# Editing a nanobody against a DUF2653 protein

An exposed patch of β-strands is a demanding surface to bind, because charged, hydroxyl and hydrophobic groups lie side by side. A binder has to cover the nonpolar parts while compensating the polar ones for the water they lose. The target here was a DUF2653 domain-containing protein from Peribacillus deserti, possibly a single domain of it, and the binder was a nanobody. All structures and effects below came from computational prediction, so real binding may differ.

Target sequence: MEILFNEQDLIDSLCVYTSLRENIPPEQVQADLGYDQEYGFSASSLAYGRTLRFDEQDMIDAVADYLQEYHQFRPDSLHVKFSYLEEDGIAAVIQVNNSY

Starting nanobody: QVQLVESGGGLVQAGGSLRLSCAASGFTFGIYIIHWYRQAPGKEREWVAAIFLSGDSGHYADSVKGRFTISRDNAKNTVYLQMNSLKPEDTAVYYCNVERMLSASLAYDYWGQGTQVTVSA

In silico complex, binder last:
């Protein structure tokens, strides 16, 4: 099974991830995504003047936690692949392993 | 290399307005967060506002929320701090800071020289 996350879906996952960890309403969290050919995918969130930094594994964890909030997926059964397209931005394909 | 030039400070009466500018150049790849900080004499530096260079919305300290607005103009490579309903306690040197993130473990900070804002009673 494949799930598609666009750039806004990824941003939303990071805002919720930050919200749960920092105990801040998700609507008061802002996030941005980055891609660099040398350093790969990364992200940042901003809440109450605090900047949080995410590597690719952190971004995967945020996606996994976001999907678990809707009660269908386990984090250790997901394969997440990020992509960058100039006109579409950063996106992810999530492949769900049903071996659970 | 990111380079910053701040302007727009001055003397204003309480209730008045000022707009600070941070002209920035040298943006390349990475995530960029632009902050405004302020420091009053004898006090520690205080965070005021922030915006992602790519974003439309700012985030604010409680002491300035509703009175200050951070914004950007990509055509001019400039970030603004619009300060309305100014109070004497807003008197400080205001600093523009750019945080450039290349990865979760690699980031750089760039600071402007500061611009003085003085609000008289």

Numbering runs sequentially along each chain, without an antibody scheme. Each variant was built on the running best and compared with it.

## p.Ser54Arg and p.His59Arg

Together, p.Ser54Arg and p.His59Arg were predicted to stabilize the complex. In CDR2, Ser54 had hydrogen-bonded to target Asp32, whereas Arg54 formed salt bridges with Glu7 and Asp32 and a hydrogen bond to the Leu33 backbone. Nearby, His59 had rested on target Leu46 and Tyr48. Arg59 kept Leu46, lay against Gln28 and Gln30, and hydrogen-bonded to the Gln28 backbone.

Arginine's long reach and positively charged, hydrogen-donating tip plausibly suited these carboxylates and carbonyls, although neither edit could be credited alone. Both were carried forward in the new running best.

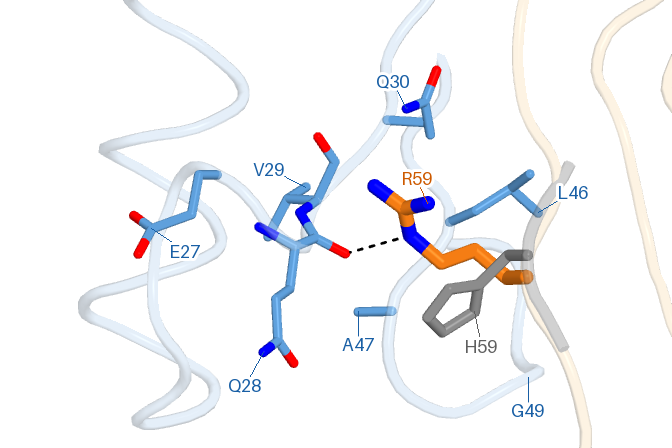
The p.His59Arg edit near target Gln28, Gln30 and Leu46, with the old side chain gray, the new one orange and target residues blue. Here and below, any dashes link polar atoms that lie close in one sampled model; the text counts only contacts that most of the models share.

## p.Phe52His

The edit p.Phe52His was predicted to destabilize the complex severely. Phe52 in CDR2 had covered target Gln30, Ala31, Asp32, Ser44, Ser45 and Leu46, but with histidine no reliable binding arrangement emerged. The smaller, more polar ring probably covered this strand surface less well and cost more to strip of water. Phe52 stayed.

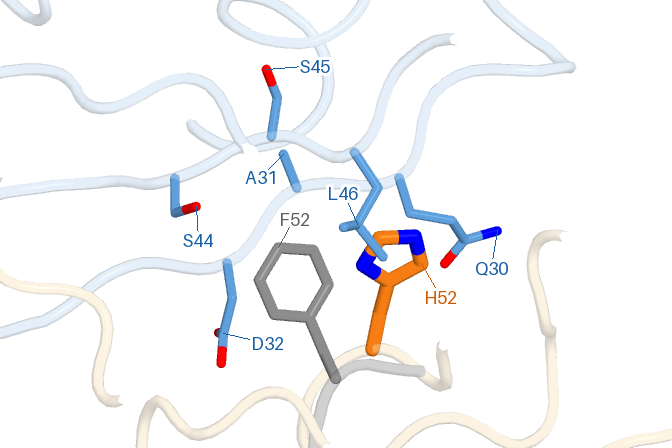
The p.Phe52His edit, overlaid on the earlier pose, near target Gln30, Asp32 and Leu46.

## p.Ile33Glu and p.Arg59Ala

Strong destabilization was predicted for p.Ile33Glu with p.Arg59Ala, and the variant could not be placed with confidence. Ile33 in CDR1 had only grazed target Ser44 and Thr51, where glutamate might bury an unpaired charge. Alanine, meanwhile, could not reproduce the backbone hydrogen bond and packing of binder Arg59. Either could have mattered, and both were dropped.

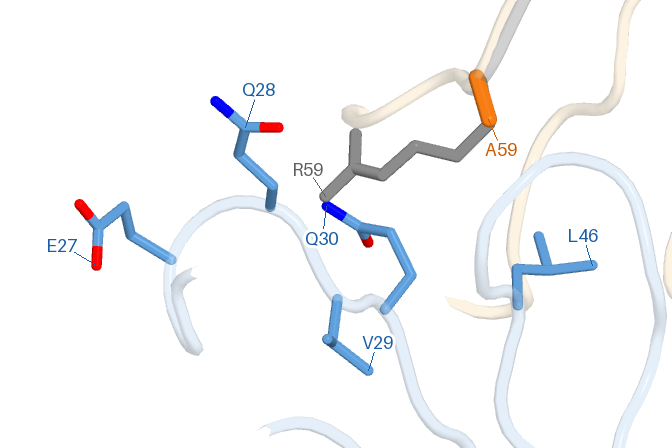
The p.Arg59Ala edit, overlaid on the earlier pose, near target Gln28, Gln30 and Leu46.

## p.Phe29Ile and p.Glu99Ser

Combining p.Phe29Ile and p.Glu99Ser was predicted to destabilize the complex greatly, leaving its geometry uncertain. Phe29 in CDR1 had no consistent contact in the running best, whereas Glu99 in CDR3 hydrogen-bonded to target Thr51 and formed a salt bridge with Arg53. Short, neutral serine could not supply that charge pair, a plausible but unisolated cause. Neither edit was kept.

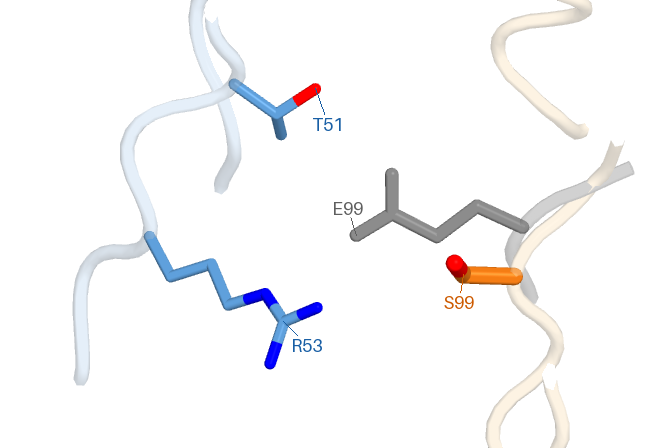
The p.Glu99Ser edit, overlaid on the earlier pose, beside target Thr51 and Arg53.

## p.Phe29Leu and p.Phe52His

With p.Phe29Leu and p.Phe52His, the complex was expected to be much less stable. No dependable pose appeared, just as with His52 alone, so the binder's Leu29 evidently did not make up for the missing phenyl ring at position 52. The pair was discarded.

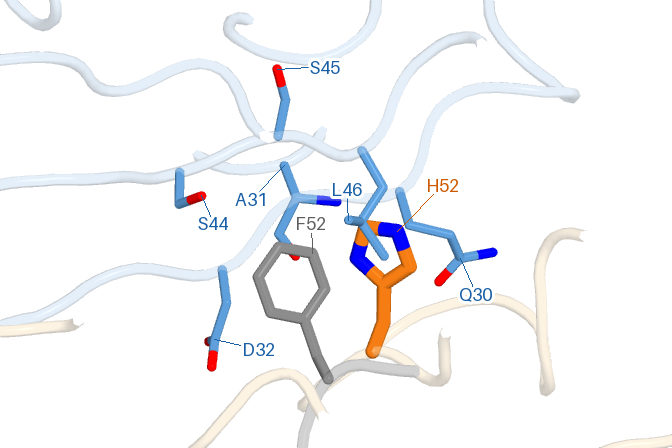
The p.Phe52His edit, overlaid on the earlier pose, near target Ala31, Ser44 and Ser45.

## p.Phe29Leu and p.Ser103Gly

Pairing p.Phe29Leu with p.Ser103Gly was predicted to destabilize the complex heavily and gave no settled arrangement. Ser103 in CDR3 had merely brushed target Tyr39 and Ser42, so lost contacts explained little. Glycine may have loosened the loop, but neither edit was isolated or retained.

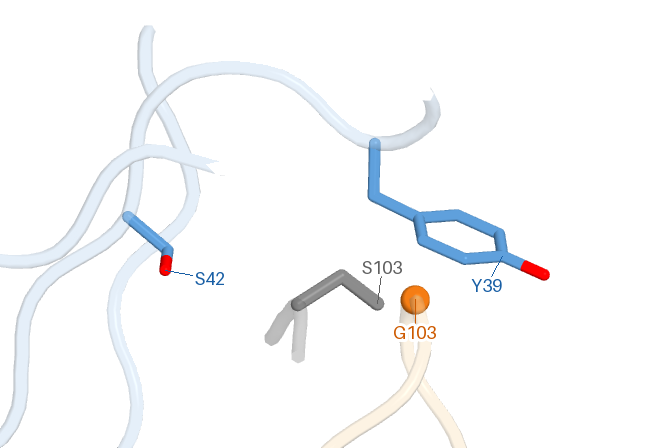
The p.Ser103Gly edit, overlaid on the earlier pose, beside target Tyr39 and Ser42.

## p.Ile51Asp and p.Leu102Lys

For p.Ile51Asp with p.Leu102Lys, the prediction was a large destabilization with no trustworthy pose. Ile51 in CDR2 had scarcely reached target Leu46, but this position usually faces a nanobody's core, where charge is costly. Leu102 in CDR3 had given target Tyr39 a hydrophobic partner, a role that lysine might fill poorly. Both original residues remained.

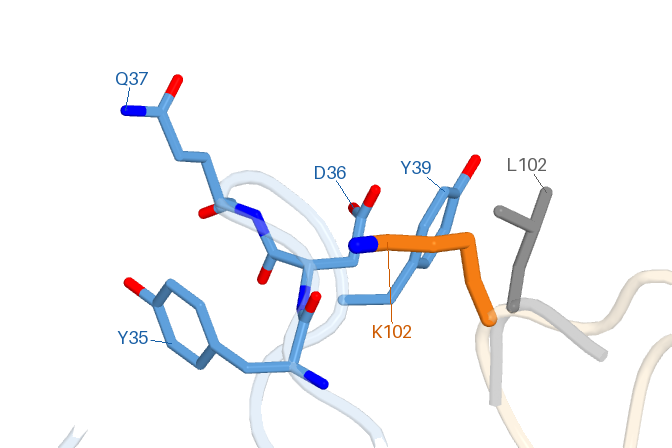
The p.Leu102Lys edit, overlaid on the earlier pose, near target Asp36 and Tyr39.

## p.Phe52Ile and p.Ser103Leu

The edits p.Phe52Ile and p.Ser103Leu were predicted to destabilize the complex sharply, and its arrangement became unclear. Branched isoleucine may have fitted the target strands less well than the binder's flat Phe52, while leucine added bulk near target Tyr39. Their effects could not be separated, and neither was adopted.

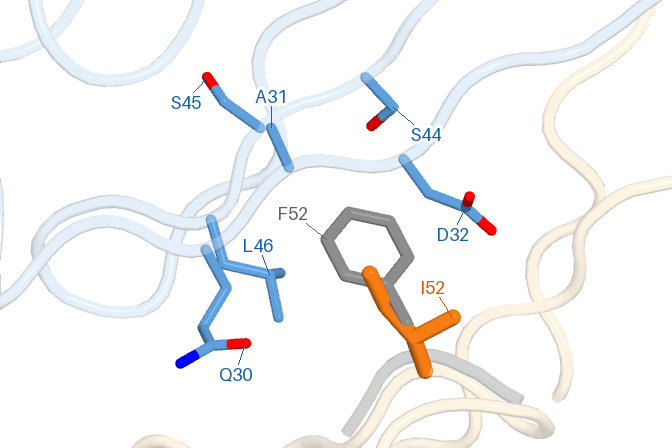
The p.Phe52Ile edit, overlaid on the earlier pose, near target Gln30, Asp32 and Leu46.

## p.Met101Ile and p.Leu106Ile

Introducing p.Met101Ile and p.Leu106Ile left predicted stability essentially unchanged. In CDR3, Ile101 kept methionine's contact with target Arg53 but lost Ala43, and Ile106 lay on target Tyr39 as leucine had. Target Arg53 also gained a hydrogen bond from the binder's Ala104 backbone and packing from Ala107. Gains and losses apparently balanced, and the running best stood.

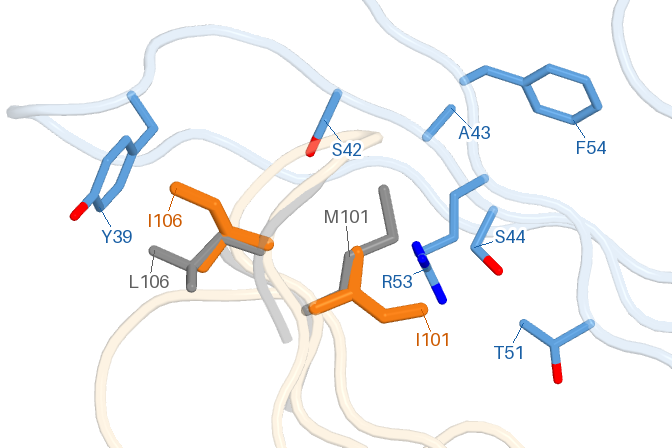
The p.Met101Ile and p.Leu106Ile edits near target Tyr39, Ala43 and Arg53.

## p.Ile31Val and p.Arg59Tyr

A steep fall in predicted stability followed p.Ile31Val with p.Arg59Tyr. In CDR1, the shorter Val31 kept target Asp32 and Leu33 but lost Gly34, Ala43 and Ser44. Tyr59 stayed on target Leu46 and hydrogen-bonded to the backbone from Gln28 to Gln30. Elsewhere, binder Ser57 lost its hydrogen bond to Gln30, while binder Met101 picked up Ser42 and Ser44.

The new contacts apparently did not offset the losses, although the responsible edit remained unknown. Both were set aside.

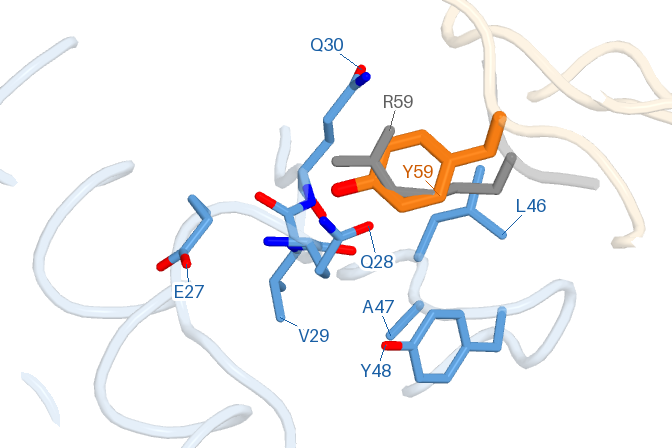
The p.Arg59Tyr edit beside target Gln28, Val29, Gln30 and Leu46.

## p.Arg54Ile and p.Ala107Asp

Making p.Arg54Ile and p.Ala107Asp was predicted to destabilize the complex drastically, with no credible pose. Isoleucine could not replace the binder's salt bridges to target Glu7 and Asp32. Ala107 in CDR3 had lightly touched target Arg53, and any attraction that aspartate offered there seemed insufficient. Neither edit went forward.

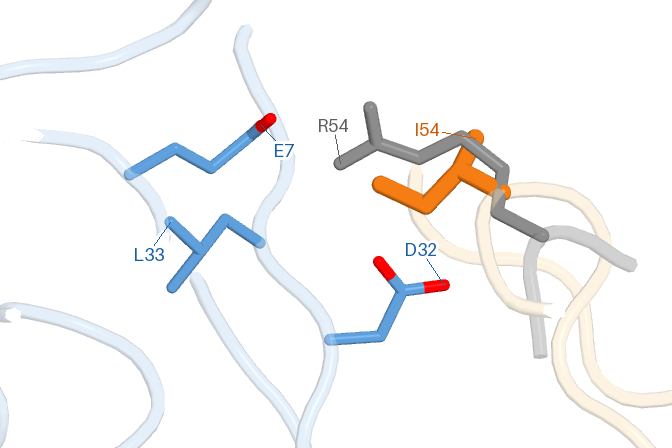
The p.Arg54Ile edit beside target Glu7, Asp32 and Leu33.

## p.Ile51Pro and p.Ser103Thr

The variant with p.Ile51Pro and p.Ser103Thr was predicted to be far less stable as a complex, and its placement was unresolved. Both binder positions had made only marginal contact. Proline, which lacks a backbone NH, may have disrupted the strand entering CDR2, or threonine's branch may have crowded CDR3. Both were rejected.

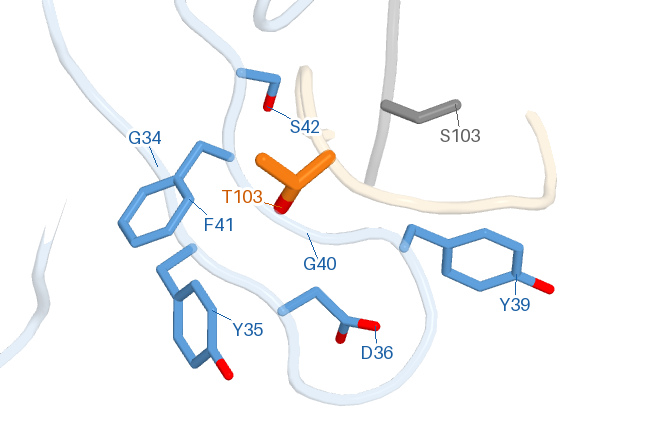
The p.Ser103Thr edit, overlaid on the earlier pose, near target Tyr39 and Ser42.

## p.Ser103Leu

On its own, p.Ser103Leu was predicted to destabilize the complex greatly, again without a reliable pose. The slight contact of binder Ser103 with target Tyr39 and Ser42 did not explain so large an effect. Every variant replacing this serine had fared badly, suggesting that its size or hydroxyl helped shape CDR3. It was retained.

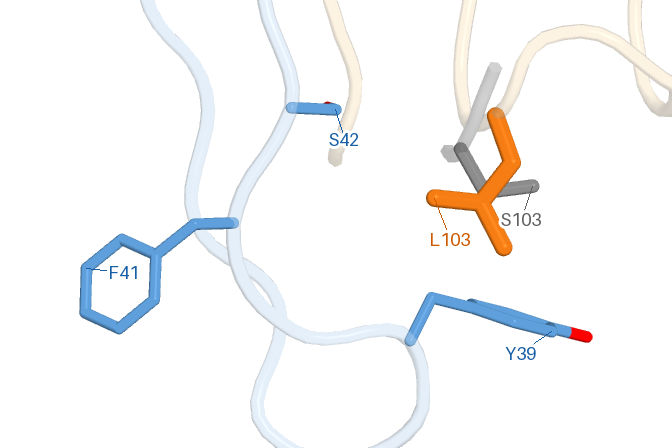
The p.Ser103Leu edit beside target Tyr39, Phe41 and Ser42.

## p.Ser57Ile and p.Leu102Asp

Major destabilization was expected from p.Ser57Ile with p.Leu102Asp, and no convincing arrangement was found. Isoleucine removed the CDR2 hydroxyl that had bonded to target Gln30. Aspartate replaced the hydrophobic partner of target Tyr39 and might also have repelled nearby Asp36. Either loss could have contributed, and the running best was unchanged.

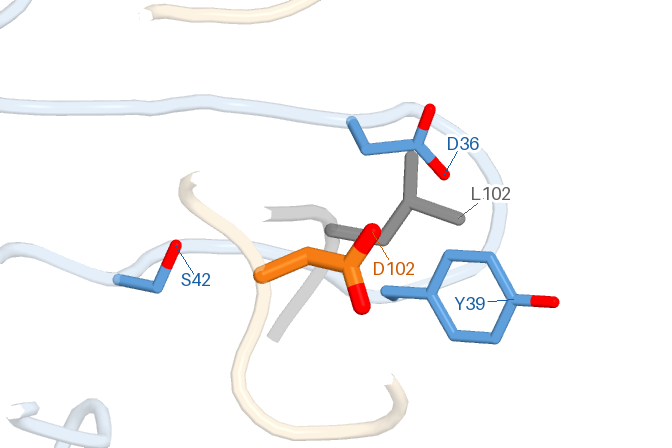
The p.Leu102Asp edit near target Asp36, Tyr39 and Ser42.

## p.Met101Phe

The single edit p.Met101Phe was predicted to destabilize the complex. Binder Met101 had lain against target Ala43 and Arg53, whereas phenylalanine kept Arg53 and exchanged Ala43 for Ser44 and Thr51. Because the Ile101 variant had also lost Ala43 without penalty, the ring's bulk and rigidity seemed the likelier cause. Methionine stayed.

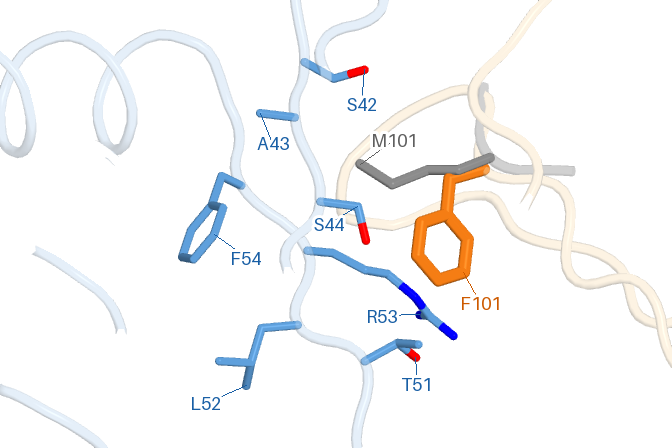
The p.Met101Phe edit near target Ala43, Ser44, Thr51 and Arg53.

## p.Phe29Trp and p.Phe52Trp

Together, p.Phe29Trp and p.Phe52Trp were predicted to destabilize the complex severely, leaving the binder without a defined position. Tryptophan may have been too large for the target surface that Phe52 covered, though an effect of binder Trp29 could not be excluded. Neither was kept.

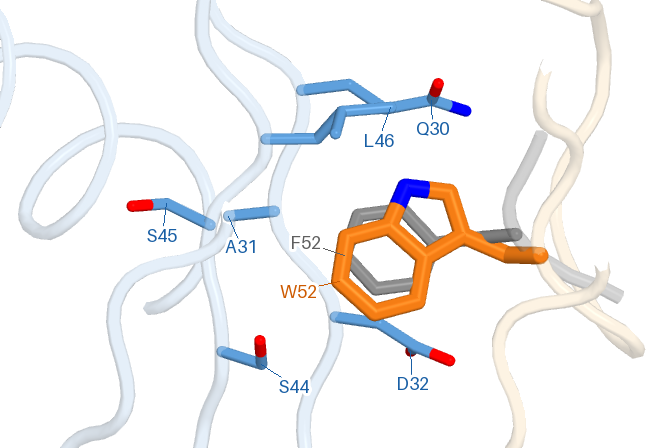
The p.Phe52Trp edit near target Gln30, Asp32, Ser44 and Leu46.

## p.Phe29Ser

Alone, p.Phe29Ser was predicted to stabilize the complex. Where the binder's phenylalanine had lacked a steady partner, Ser29 sat against target Asp36 and hydrogen-bonded to it. A small hydroxyl donor probably suited this carboxylate better than a hydrophobic ring. The edit joined the running best.

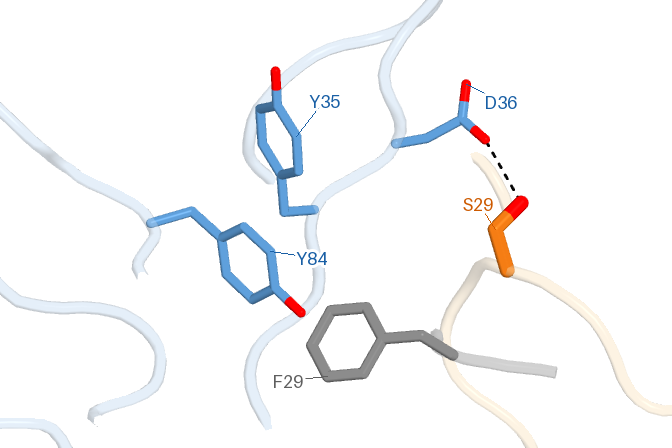
The p.Phe29Ser edit near target Tyr35, Asp36 and Tyr84.

## p.Phe52Leu and p.Leu106Ile

The combination of p.Phe52Leu and p.Leu106Ile was predicted to destabilize the complex. Leu52 held target Gln30, Ala31, Asp32 and Leu46 but no longer reached Ser44 or Ser45, while Ile106 remained on target Tyr39. Binder Arg59 gained contact with Tyr48 and lost a hydrogen bond to the Glu27 backbone. Since Ile106 had appeared in a neutral variant, reduced coverage at position 52 was the likelier explanation. Both edits were dropped.

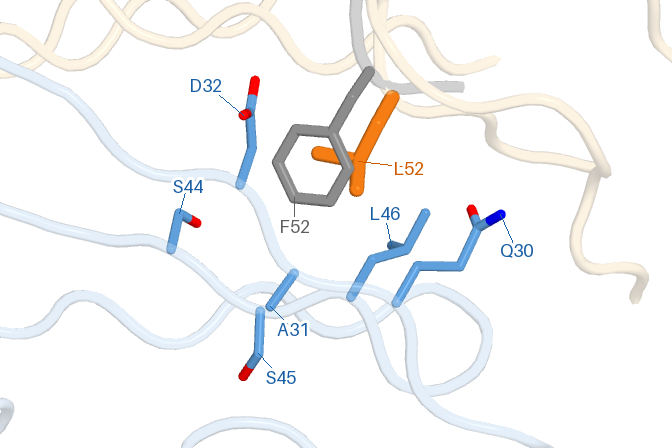
The p.Phe52Leu edit near target Gln30, Asp32, Ser44, Ser45 and Leu46.

## The resulting design

The best design overall carried p.Phe29Ser, p.Ser54Arg and p.His59Arg. It was predicted to form a much more stable complex than the starting nanobody, although confidence in its interface was only moderate.

Final nanobody: QVQLVESGGGLVQAGGSLRLSCAASGFTSGIYIIHWYRQAPGKEREWVAAIFLRGDSGRYADSVKGRFTISRDNAKNTVYLQMNSLKPEDTAVYYCNVERMLSASLAYDYWGQGTQVTVSA

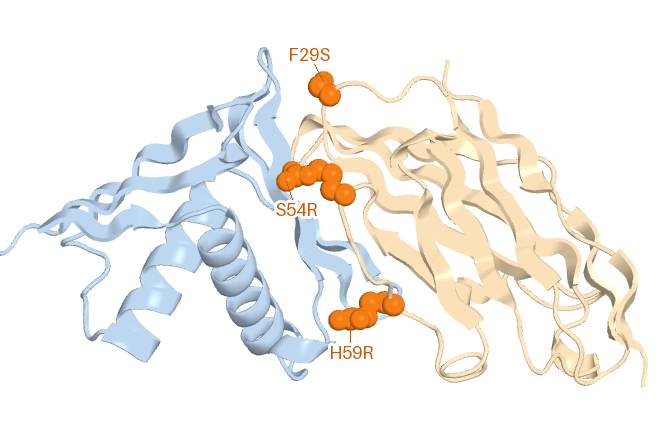
The whole final complex, with the target pale blue, the binder pale orange and side chains that differ from the start as orange spheres.

## What this target wants from a binder

The predictions favored a hydrophobic center, with binder Phe52 spread across the target's strands and Ile31 beside it. Around this, they favored matched polar partners: Arg54 for target Glu7 and Asp32, Arg59 for the Glu27 and Gln28 backbone, Ser29 for Asp36, Ser57 for Gln30, and Glu99 for Thr51 and Arg53. In CDR3, they favored aliphatic side chains at 102 and 106 against target Tyr39, methionine or possibly isoleucine at 101, and serine at 103.

The clearest binder edits to avoid were histidine at 52, leucine at 103 and phenylalanine at 101. Evidence from paired edits, and therefore less certain, also argued against other replacements of Phe52, removing salt bridges, and putting charge or proline at hydrophobic positions.